# Nanobody mutations against a Listeriaceae DUF2087 protein

The target was a DUF2087 domain-containing protein from Listeriaceae.

Target sequence: MKYTEAEAELLKRHTKNGRIQTLPRKPSKQKILLQIIIRDFENGKVYNEQEVNSVLMRWYDDYVILRRSLVDAKLLNREDDGSSYVVNLDLYKEA

Starting nanobody, numbered sequentially along the chain: EVQLVESGGGVVQPGRSLRLSCAASGFTISDYQMHWVRQAPGKGLEWIGNIGFFGGTNYNPSLKSLVTISRDDSTNTLYLQMNSLRAEDTAIYYCARTENVFTPPEDYEDSSWGKGTLVTVSS

Predicted complex (target, then binder):
């Protein structure tokens, strides 16, 4: 399981001991990184911002950049109250 | 080479609708975050909205009810649907490709831009 060849290569190049050392600069690799990170979130769970930050800070100290990118990409949906987050269910239904 | 070519602009009457196109070549649009931006005469750039890697859209709140962004991956084309056009919607409309989604959004460096298409809303 589990990583494609492209995912494994990205992790090898950009992470050490499960932590991001450098953010990829190319958009195609940024897309892959975000897809990897979103897998750490549970489908159907409602997260508060602190819970989201805790998941993301395992990956990277500047977790705000990751959170913003995930929300902008609609992998993570921020509710109107500004404090609740849900994983985008459409991604879990992709076959 | 990367190219973005906007089209569909022209003179339209107030209250009408218009769909703009942005034909992309040299890259696959679904691999990038793509934006529509406009510049009215004598004004600065106004962000309209974007469409991300996975098809999700974000809009400028002041324009959200009037515009829709979509793309057709099979023709590598980005679209902007505008409804209920008003004189203040007269502007040059640009499409743009974000080069790095981790860069703070305040800067335009690393963006690829089209040449723009002029929309004039006039009676």
């Amino acid at each position: 399981m589990k990583y494609t060849e492209a995912e494994a290569e990205l992790l090898k190049r950009h992470t050490k001991n499960g932590r991001i050392q450098t953010l990829p600069r190319k958009p195609s690799k940024q897309k892959i990184l975000l897809q990897i990170i979103i897998r750490d979130f549970e489908n159907g769970k409602v997260y508060n911002e602190q819970e989201v930050n805790s998941v993301l800070m395992r990956w990277y100290d500047d977790y705000v950049i990751l959170r913003r990118s995930l929300v902008d990409a609609k992998l993570l949906n921020r509710e109107d109250d500004g404090s609740s987050y849900v994983v985008n269910l459409d991604l879990y239904k992709e076959a | 080479e990367v190219q973005l070519v906007e089209s569909g602009g022209g003179v339209v009457q107030p209250g009408r609708s218009l769909r703009l196109s942005c034909a992309a070549s040299g890259f696959t649009i679904s691999d990038y975050q793509m934006h529509w931006v406009r510049q009215a005469p004598g004004k600065g750039l106004e962000w309209i909205g974007n469409i991300g890697f996975f098809g999700g859209t974000n809009y400028n709140p002041s324009l959200k009810s009037l515009v829709t962004i979509s793309r057709d991956d099979s023709t590598n084309t980005l679209y902007l649907q505008m409804n209920s056009l008003r004189a203040e919607d007269t502007a040059i409309y640009y499409c743009a490709r974000t080069e790095n989604v981790f860069t703070p959004p305040e800067d335009y460096e690393d963006s690829s831009w089209g040449k723009g298409t002029l929309v004039t809303v006039s009676s």

Structures and binding effects alike were computed by a model, not measured.

## Step 1: N58->I/E99->W/P104->D

The N58->I/E99->W/P104->D variant was predicted to bind more weakly than its parent, the starting design. In the parent, binder N58 in CDR2 hydrogen-bonded to target K74 and the backbone of D72. In CDR3, E99 only grazed target R25 and P27, and P104 grazed R68. The variant could not be placed reliably. Isoleucine cannot make asparagine's side-chain hydrogen bonds, but any of the three mutations could have been responsible.

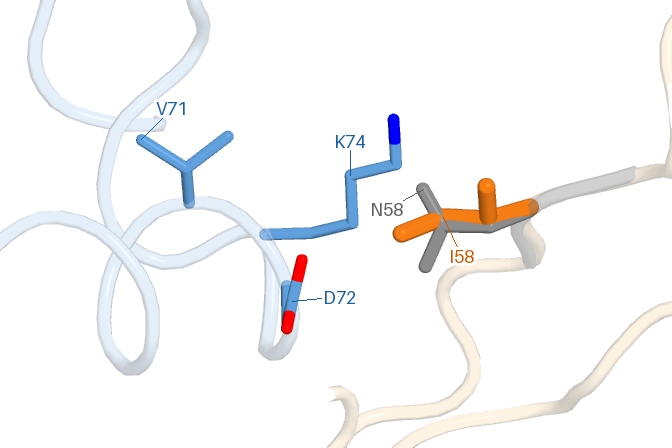
N58->I laid onto the parent's pose, with the old side chain in gray, the new one in orange, and target V71, D72 and K74 in blue. Each close-up shows one of several predicted models, with close polar atoms joined by dashes; the text goes by what most predictions agree on, which may be fewer bonds.

## Step 2: V101->M

V101->M was expected to hurt binding. This CDR3 valine packed against target Q30 and hydrogen-bonded to it through the backbone. With methionine, the model found no convincing arrangement of the complex. Valine is short and branches close to the main chain, which restricts a loop's movement, so a long, flexible replacement may have supported that local shape less well.

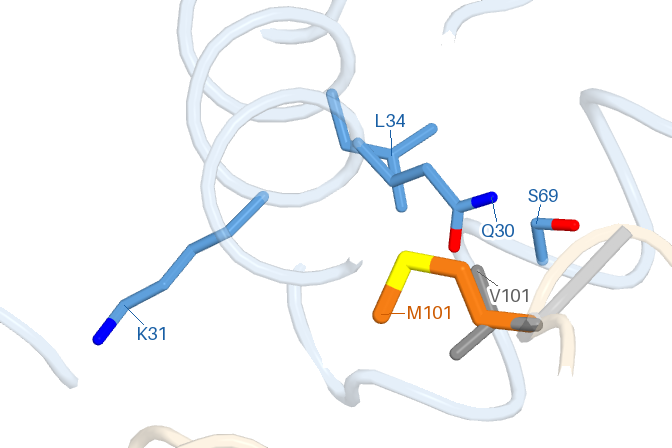
V101->M beside target Q30, K31, L34 and S69.

## Step 3: N100->L

With N100->L, the modelled interface deteriorated. Binder N100, also in CDR3, had formed a hydrogen bond with target Q30, while leucine's contacts were too uncertain to read. Leucine branches at the same point as asparagine but carries bulkier methyl groups in place of the flat amide, so the position may have preferred something small and polar.

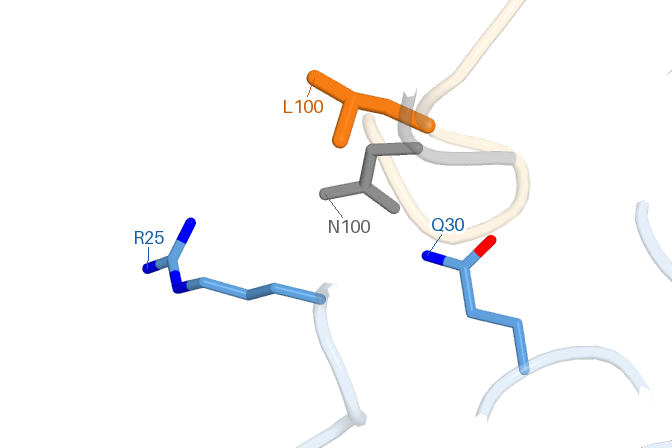
N100->L with target R25 and Q30.

## Step 4: V101->S

V101->S came out behind in the prediction. Serine could in principle keep valine's backbone hydrogen bond to target Q30, but it offers little surface for packing, and no dependable binding geometry emerged. Since both a longer and a smaller side chain fell short, valine's compact, branched shape was probably what suited this spot.

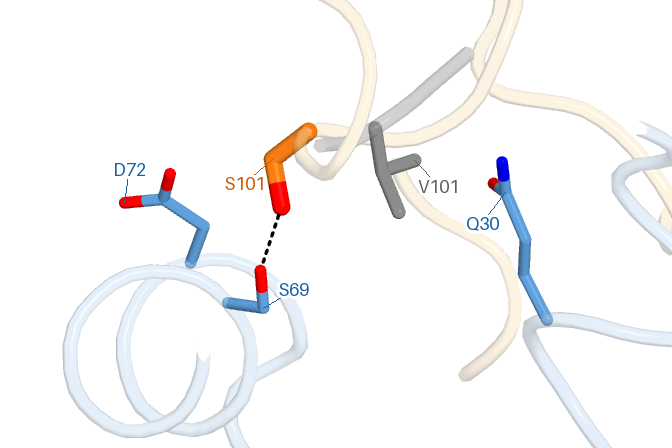
V101->S near target Q30, S69 and D72.

## Step 5: F54->Y

The nanobody carrying F54->Y was predicted to bind more weakly. In CDR2, F54 rested against target K31, Q35, A73, L75 and L91, a patch where nonpolar side chains meet the carbon stems of lysine and glutamine. Tyrosine adds only a hydroxyl, yet the model could no longer position the binder with confidence. Burying a polar group without a partner is costly, which may explain the result.

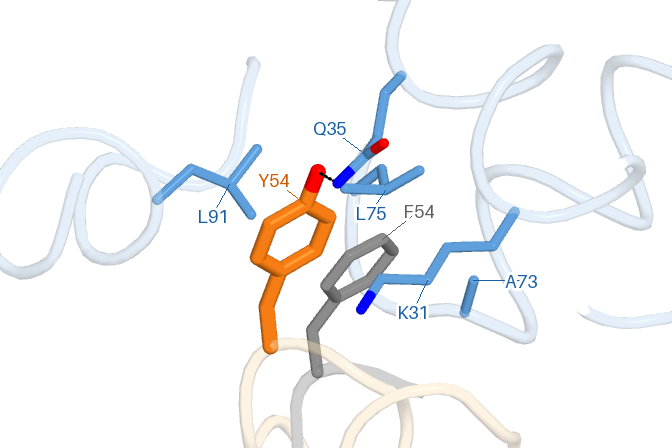
F54->Y among target K31, Q35, A73, L75 and L91.

## Step 6: F54->M/T57->D/N100->H

Together, F54->M/T57->D/N100->H were expected to hurt. They replaced the binder's ring on the target patch around L75, put a negative charge where T57 in CDR2 had brushed target K74, and enlarged the residue that had hydrogen-bonded to Q30. An aspartate near a lysine can form a salt bridge, but the predicted complex was too doubtful to show one, and the three effects could not be separated.

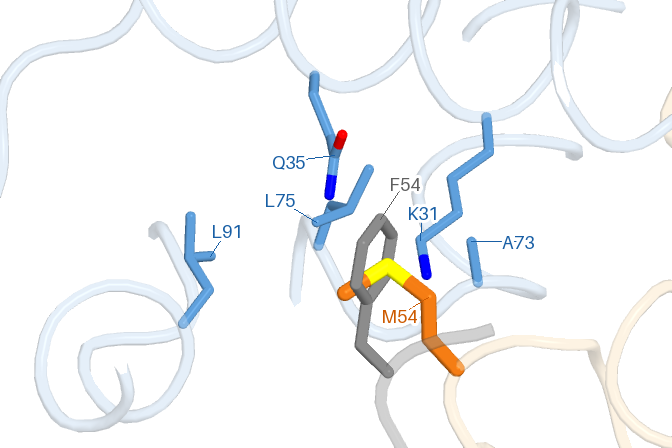
F54->M with target K31, Q35, A73, L75 and L91.

## Step 7: F54->E

The modelled interface deteriorated with F54->E. Phenylalanine had covered target A73, L75 and L91 while lying against K31 and Q35, whereas glutamate yielded no trustworthy contacts. Although target K31 offered an opposite charge, a carboxylate prefers water and was probably a poor substitute for a broad nonpolar ring.

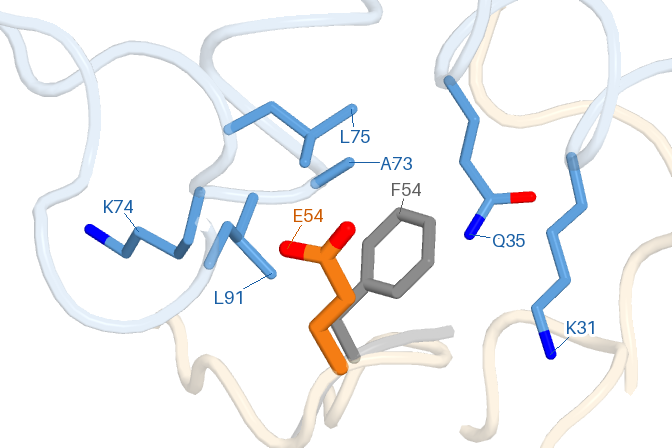
F54->E laid onto the parent's pose, with target K31, Q35, A73, K74, L75 and L91.

## Step 8: P104->K

P104->K left predicted binding about the same. The binder's proline made only glancing contact with target R68, and lysine did likewise. Exchanging a rigid ring for a flexible, positively charged chain is a substantial chemical change, so this tolerance suggested a position on the fringe of the interface. The mutation was not kept.

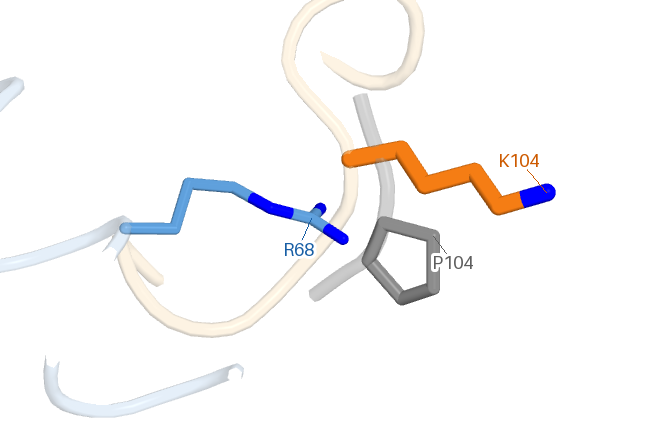
P104->K next to target R68.

## Step 9: N100->K

In the prediction, N100->K came out behind the parent. Asparagine had hydrogen-bonded to target Q30, and where lysine would sit remained unresolved. Like leucine in step 3, lysine is larger than asparagine, so poor fit was one possible cause. Its charge may also have been unwelcome near target R25.

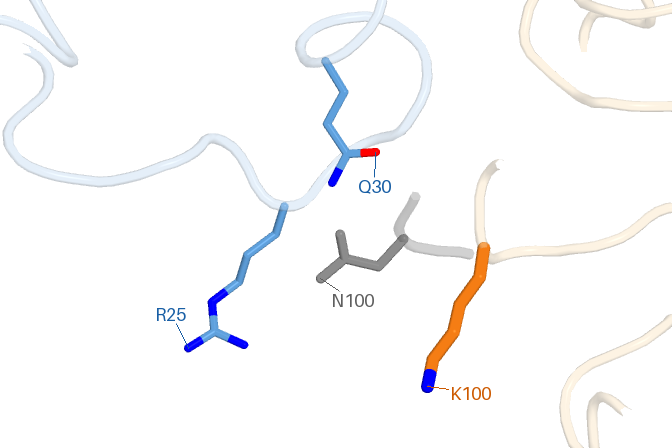
N100->K alongside target R25 and Q30.

## Step 10: F53->W/N58->W/P104->W

The F53->W/N58->W/P104->W variant was predicted to bind more weakly. In the parent's CDR2, F53 packed against target K31 and L34 and N58 bonded to D72 and K74, while P104 in CDR3 lay at the margin near R68. No reliable complex was obtained with the three tryptophans. Their bulk may have crowded the interface, though none was tested alone.

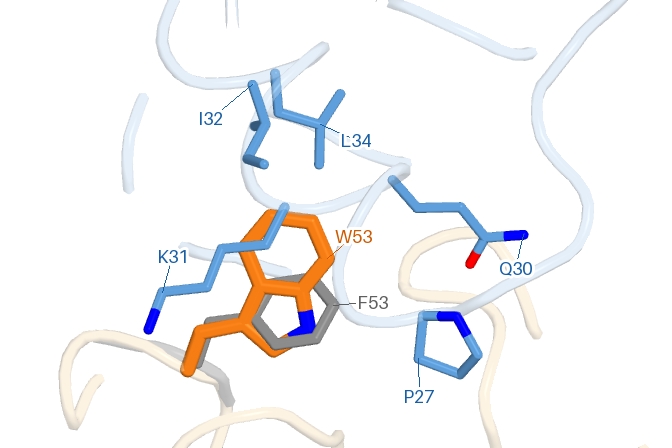
F53->W laid onto the parent's pose, with target P27, Q30, K31, I32 and L34.

## Step 11: N100->E

N100->E was expected to hurt binding. Glutamate can accept hydrogen bonds, but the binder's placement was too uncertain to tell whether it reached target Q30 as asparagine had. Nonpolar, positive and negative replacements had now each fallen behind. All were bulkier than asparagine, which pointed to size or loop geometry more than to charge.

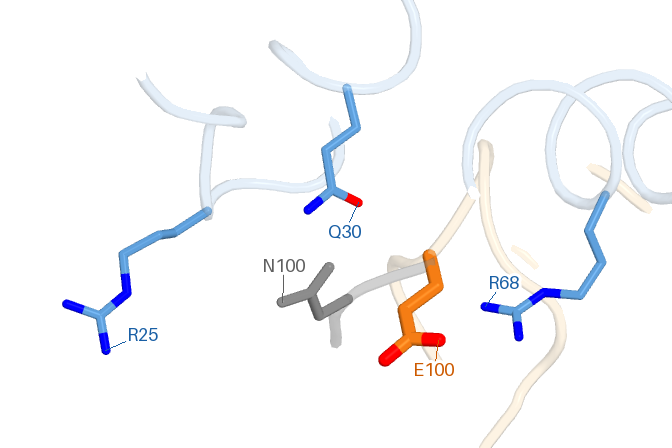
N100->E laid onto the parent's pose, near target R25, Q30 and R68.

## Step 12: N58->T/N100->F/T103->L

With N58->T/N100->F/T103->L, the modelled interface deteriorated. All three binder residues had made hydrogen bonds: N58 to target D72 and K74, N100 to Q30, and T103 in CDR3, through the backbone, to R68. The model did not settle on a binding mode for the variant. A large ring at 100 fitted the emerging pattern there, but the other mutations may have contributed. The starting design remained the parent.

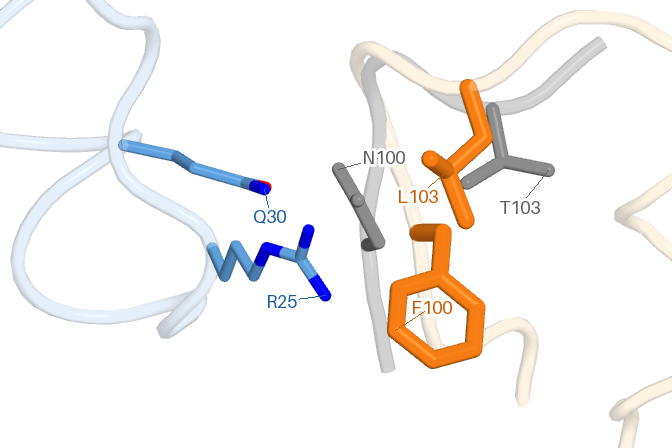
N100->F/T103->L with target R25 and Q30.

## Step 13: E99->D/E106->G/D107->Y

E99->D/E106->G/D107->Y came out ahead in the prediction and became the new parent. All three mutations lay in CDR3. Where E99 had only skimmed target R25 and P27, D99 made a backbone hydrogen bond to Q30. Positions 106 and 107 had no persistent target contact before or after.

Elsewhere, binder N58 gained packing against target D72, while binder D31 in CDR1 lost its salt bridge to target K31 and N100 lost its hydrogen bond to Q30. Neither lost contact was therefore essential in this variant. The loop may have settled differently with a shorter side chain at 99 and two fewer negative charges, but no single mutation could be credited.

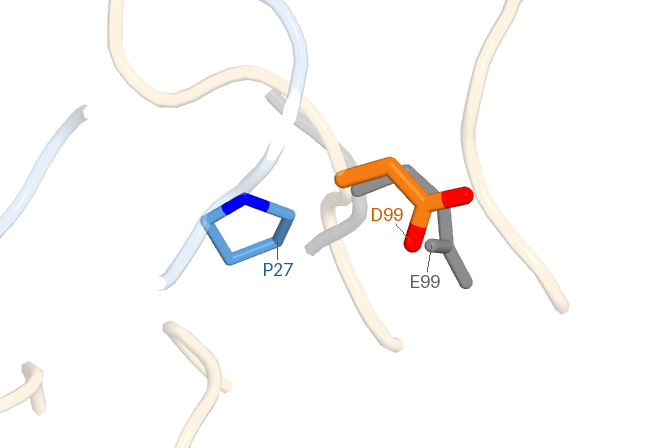
E99->D beside target P27.

## Step 14: F53->L

F53->L was expected to help binding, and it was carried forward. In the current parent, binder F53 lay against target P27 and K31, and leucine kept both contacts. Its neighbour F54 also gained packing against target L34. Leucine remains nonpolar while taking up less room, which may have let the adjacent ring seat more fully. That reading agreed with the setback for the W53-containing variant in step 10.

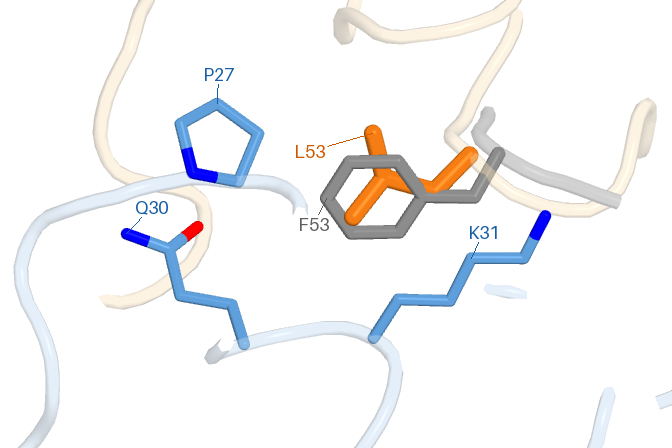
F53->L with target P27, Q30 and K31.

## Step 15: Y32->T

With Y32->T, the nanobody was predicted to bind far more weakly. Y32 in CDR1 had packed against target P27, which the shorter threonine scarcely reached. Binder F102 in CDR3 also lost its packing against target P24. Aromatic rings pair well with proline's ring, and this contact may have helped to steady more of the interface than CDR1 alone.

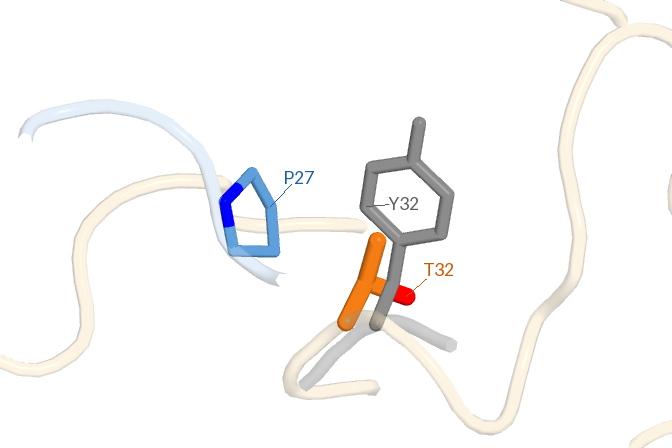
Y32->T facing target P27.

## Step 16: F54->T/N58->H/T103->R

The modelled interface deteriorated sharply with F54->T/N58->H/T103->R. In the parent, F54 touched target K31, L34, Q35, A73, L75 and A95, N58 held D72 and K74, and T103 now only brushed R68. The variant had no credible docked structure. Threonine was probably too small to replace the ring, histidine may have misaligned the hydrogen bonds, and arginine could have repelled target R68, but their shares in the loss were unknown.

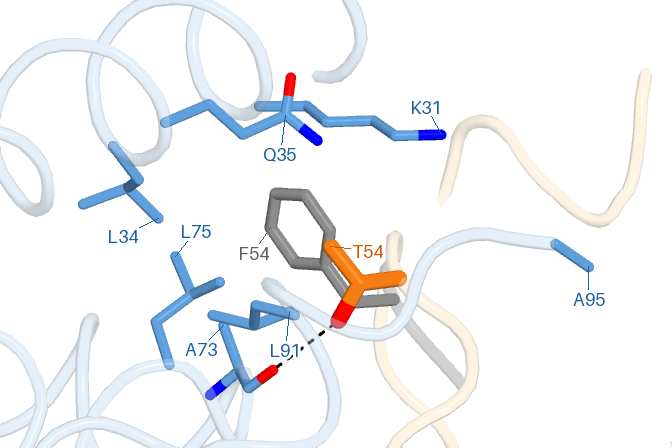
F54->T among target K31, L34, Q35, A73, L75, L91 and A95.

## Step 17: D31->L/F54->Y/F102->P

D31->L/F54->Y/F102->P came out far behind in the prediction. Binder D31 had only grazed target P27, while F54 covered the patch around L75. F102 had packed against target L23, P24, Q30, L34, I65 and S69 and made a backbone hydrogen bond to R68. The new contacts could not be assigned with confidence. Proline removes the aromatic ring and constrains the backbone, making it a plausible cause, although F54->Y had already been unfavorable alone in step 5.

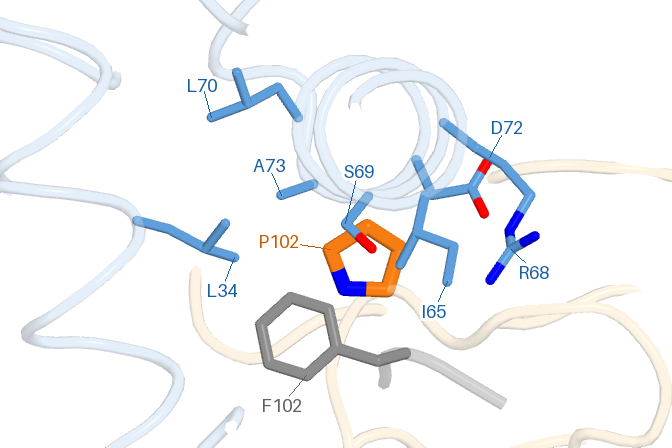
F102->P laid onto the parent's pose, with target L34, I65, R68, S69, L70, D72 and A73.

## Step 18: D99->L

With D99->L, the modelled interface improved, and the mutation was kept. Leucine retained the backbone hydrogen bond to target Q30, which needs no particular side chain, while binder P105 lost its packing against target R68. These contacts did not explain the gain. One possibility was that leucine cost less than a charged aspartate to shield from water.

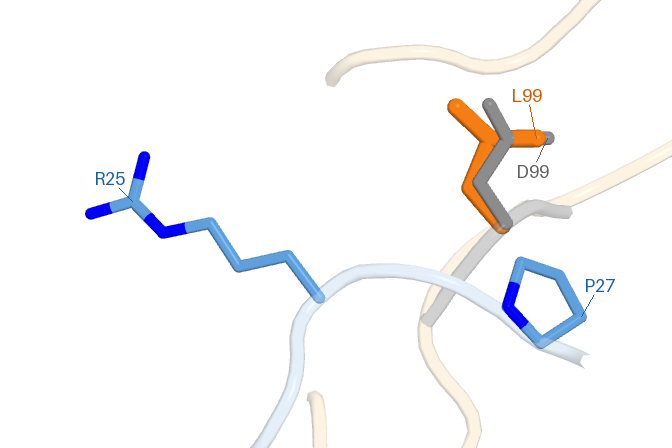
D99->L near target R25 and P27.

## The final design

The best design came from step 18 and was predicted to bind far more tightly than the start, with a confidently modelled interface. Relative to the start it carried F53->L/E99->L/E106->G/D107->Y.

Final sequence: EVQLVESGGGVVQPGRSLRLSCAASGFTISDYQMHWVRQAPGKGLEWIGNIGLFGGTNYNPSLKSLVTISRDDSTNTLYLQMNSLRAEDTAIYYCARTLNVFTPPGYYEDSSWGKGTLVTVSS

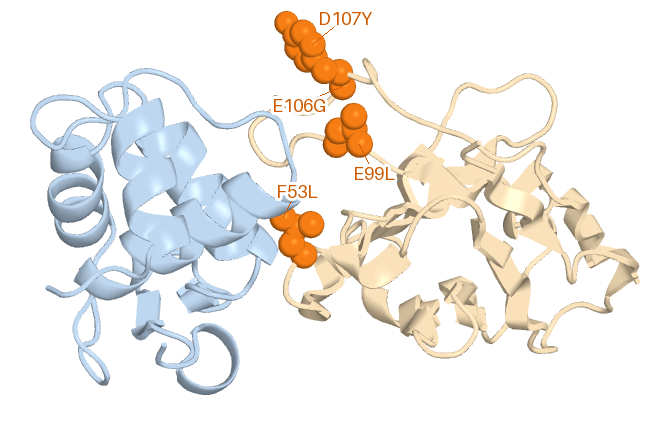
The whole final complex, with the target in pale blue, the binder in pale orange, and side chains that differ from the start as orange spheres.

## What this target wants from a binder

The predictions favored three aromatic residues on the binder: Y32 against target P27; F54 against K31, L34, Q35, A73 and L75; and F102 against L23, P24, Q30, L34, I65 and S69. Single mutations supported the roles of Y32 and F54, whereas the case for F102 rested on its contacts and one combined variant. Beside these rings, aliphatic side chains were preferred, with leucine at 53 and 99 and valine at 101.

Polar contacts in the best model came from binder N58, reaching target D72 and K74, and from backbone hydrogen bonds along CDR3: L99 to target Q30, V101 to Q30 and S69, and F102 and T103 to R68. This suggested that the loop's shape mattered, and asparagine remained the best option tried at 100. Position 104 tolerated lysine, while G106 and Y107 were never assessed separately.

The predictions argued against shrinking Y32 to threonine, adding polarity or charge at 54, enlarging N100, and trading V101 for a longer or smaller side chain. Every variant that altered N58, F102 or T103 also fell behind, though always with other mutations present.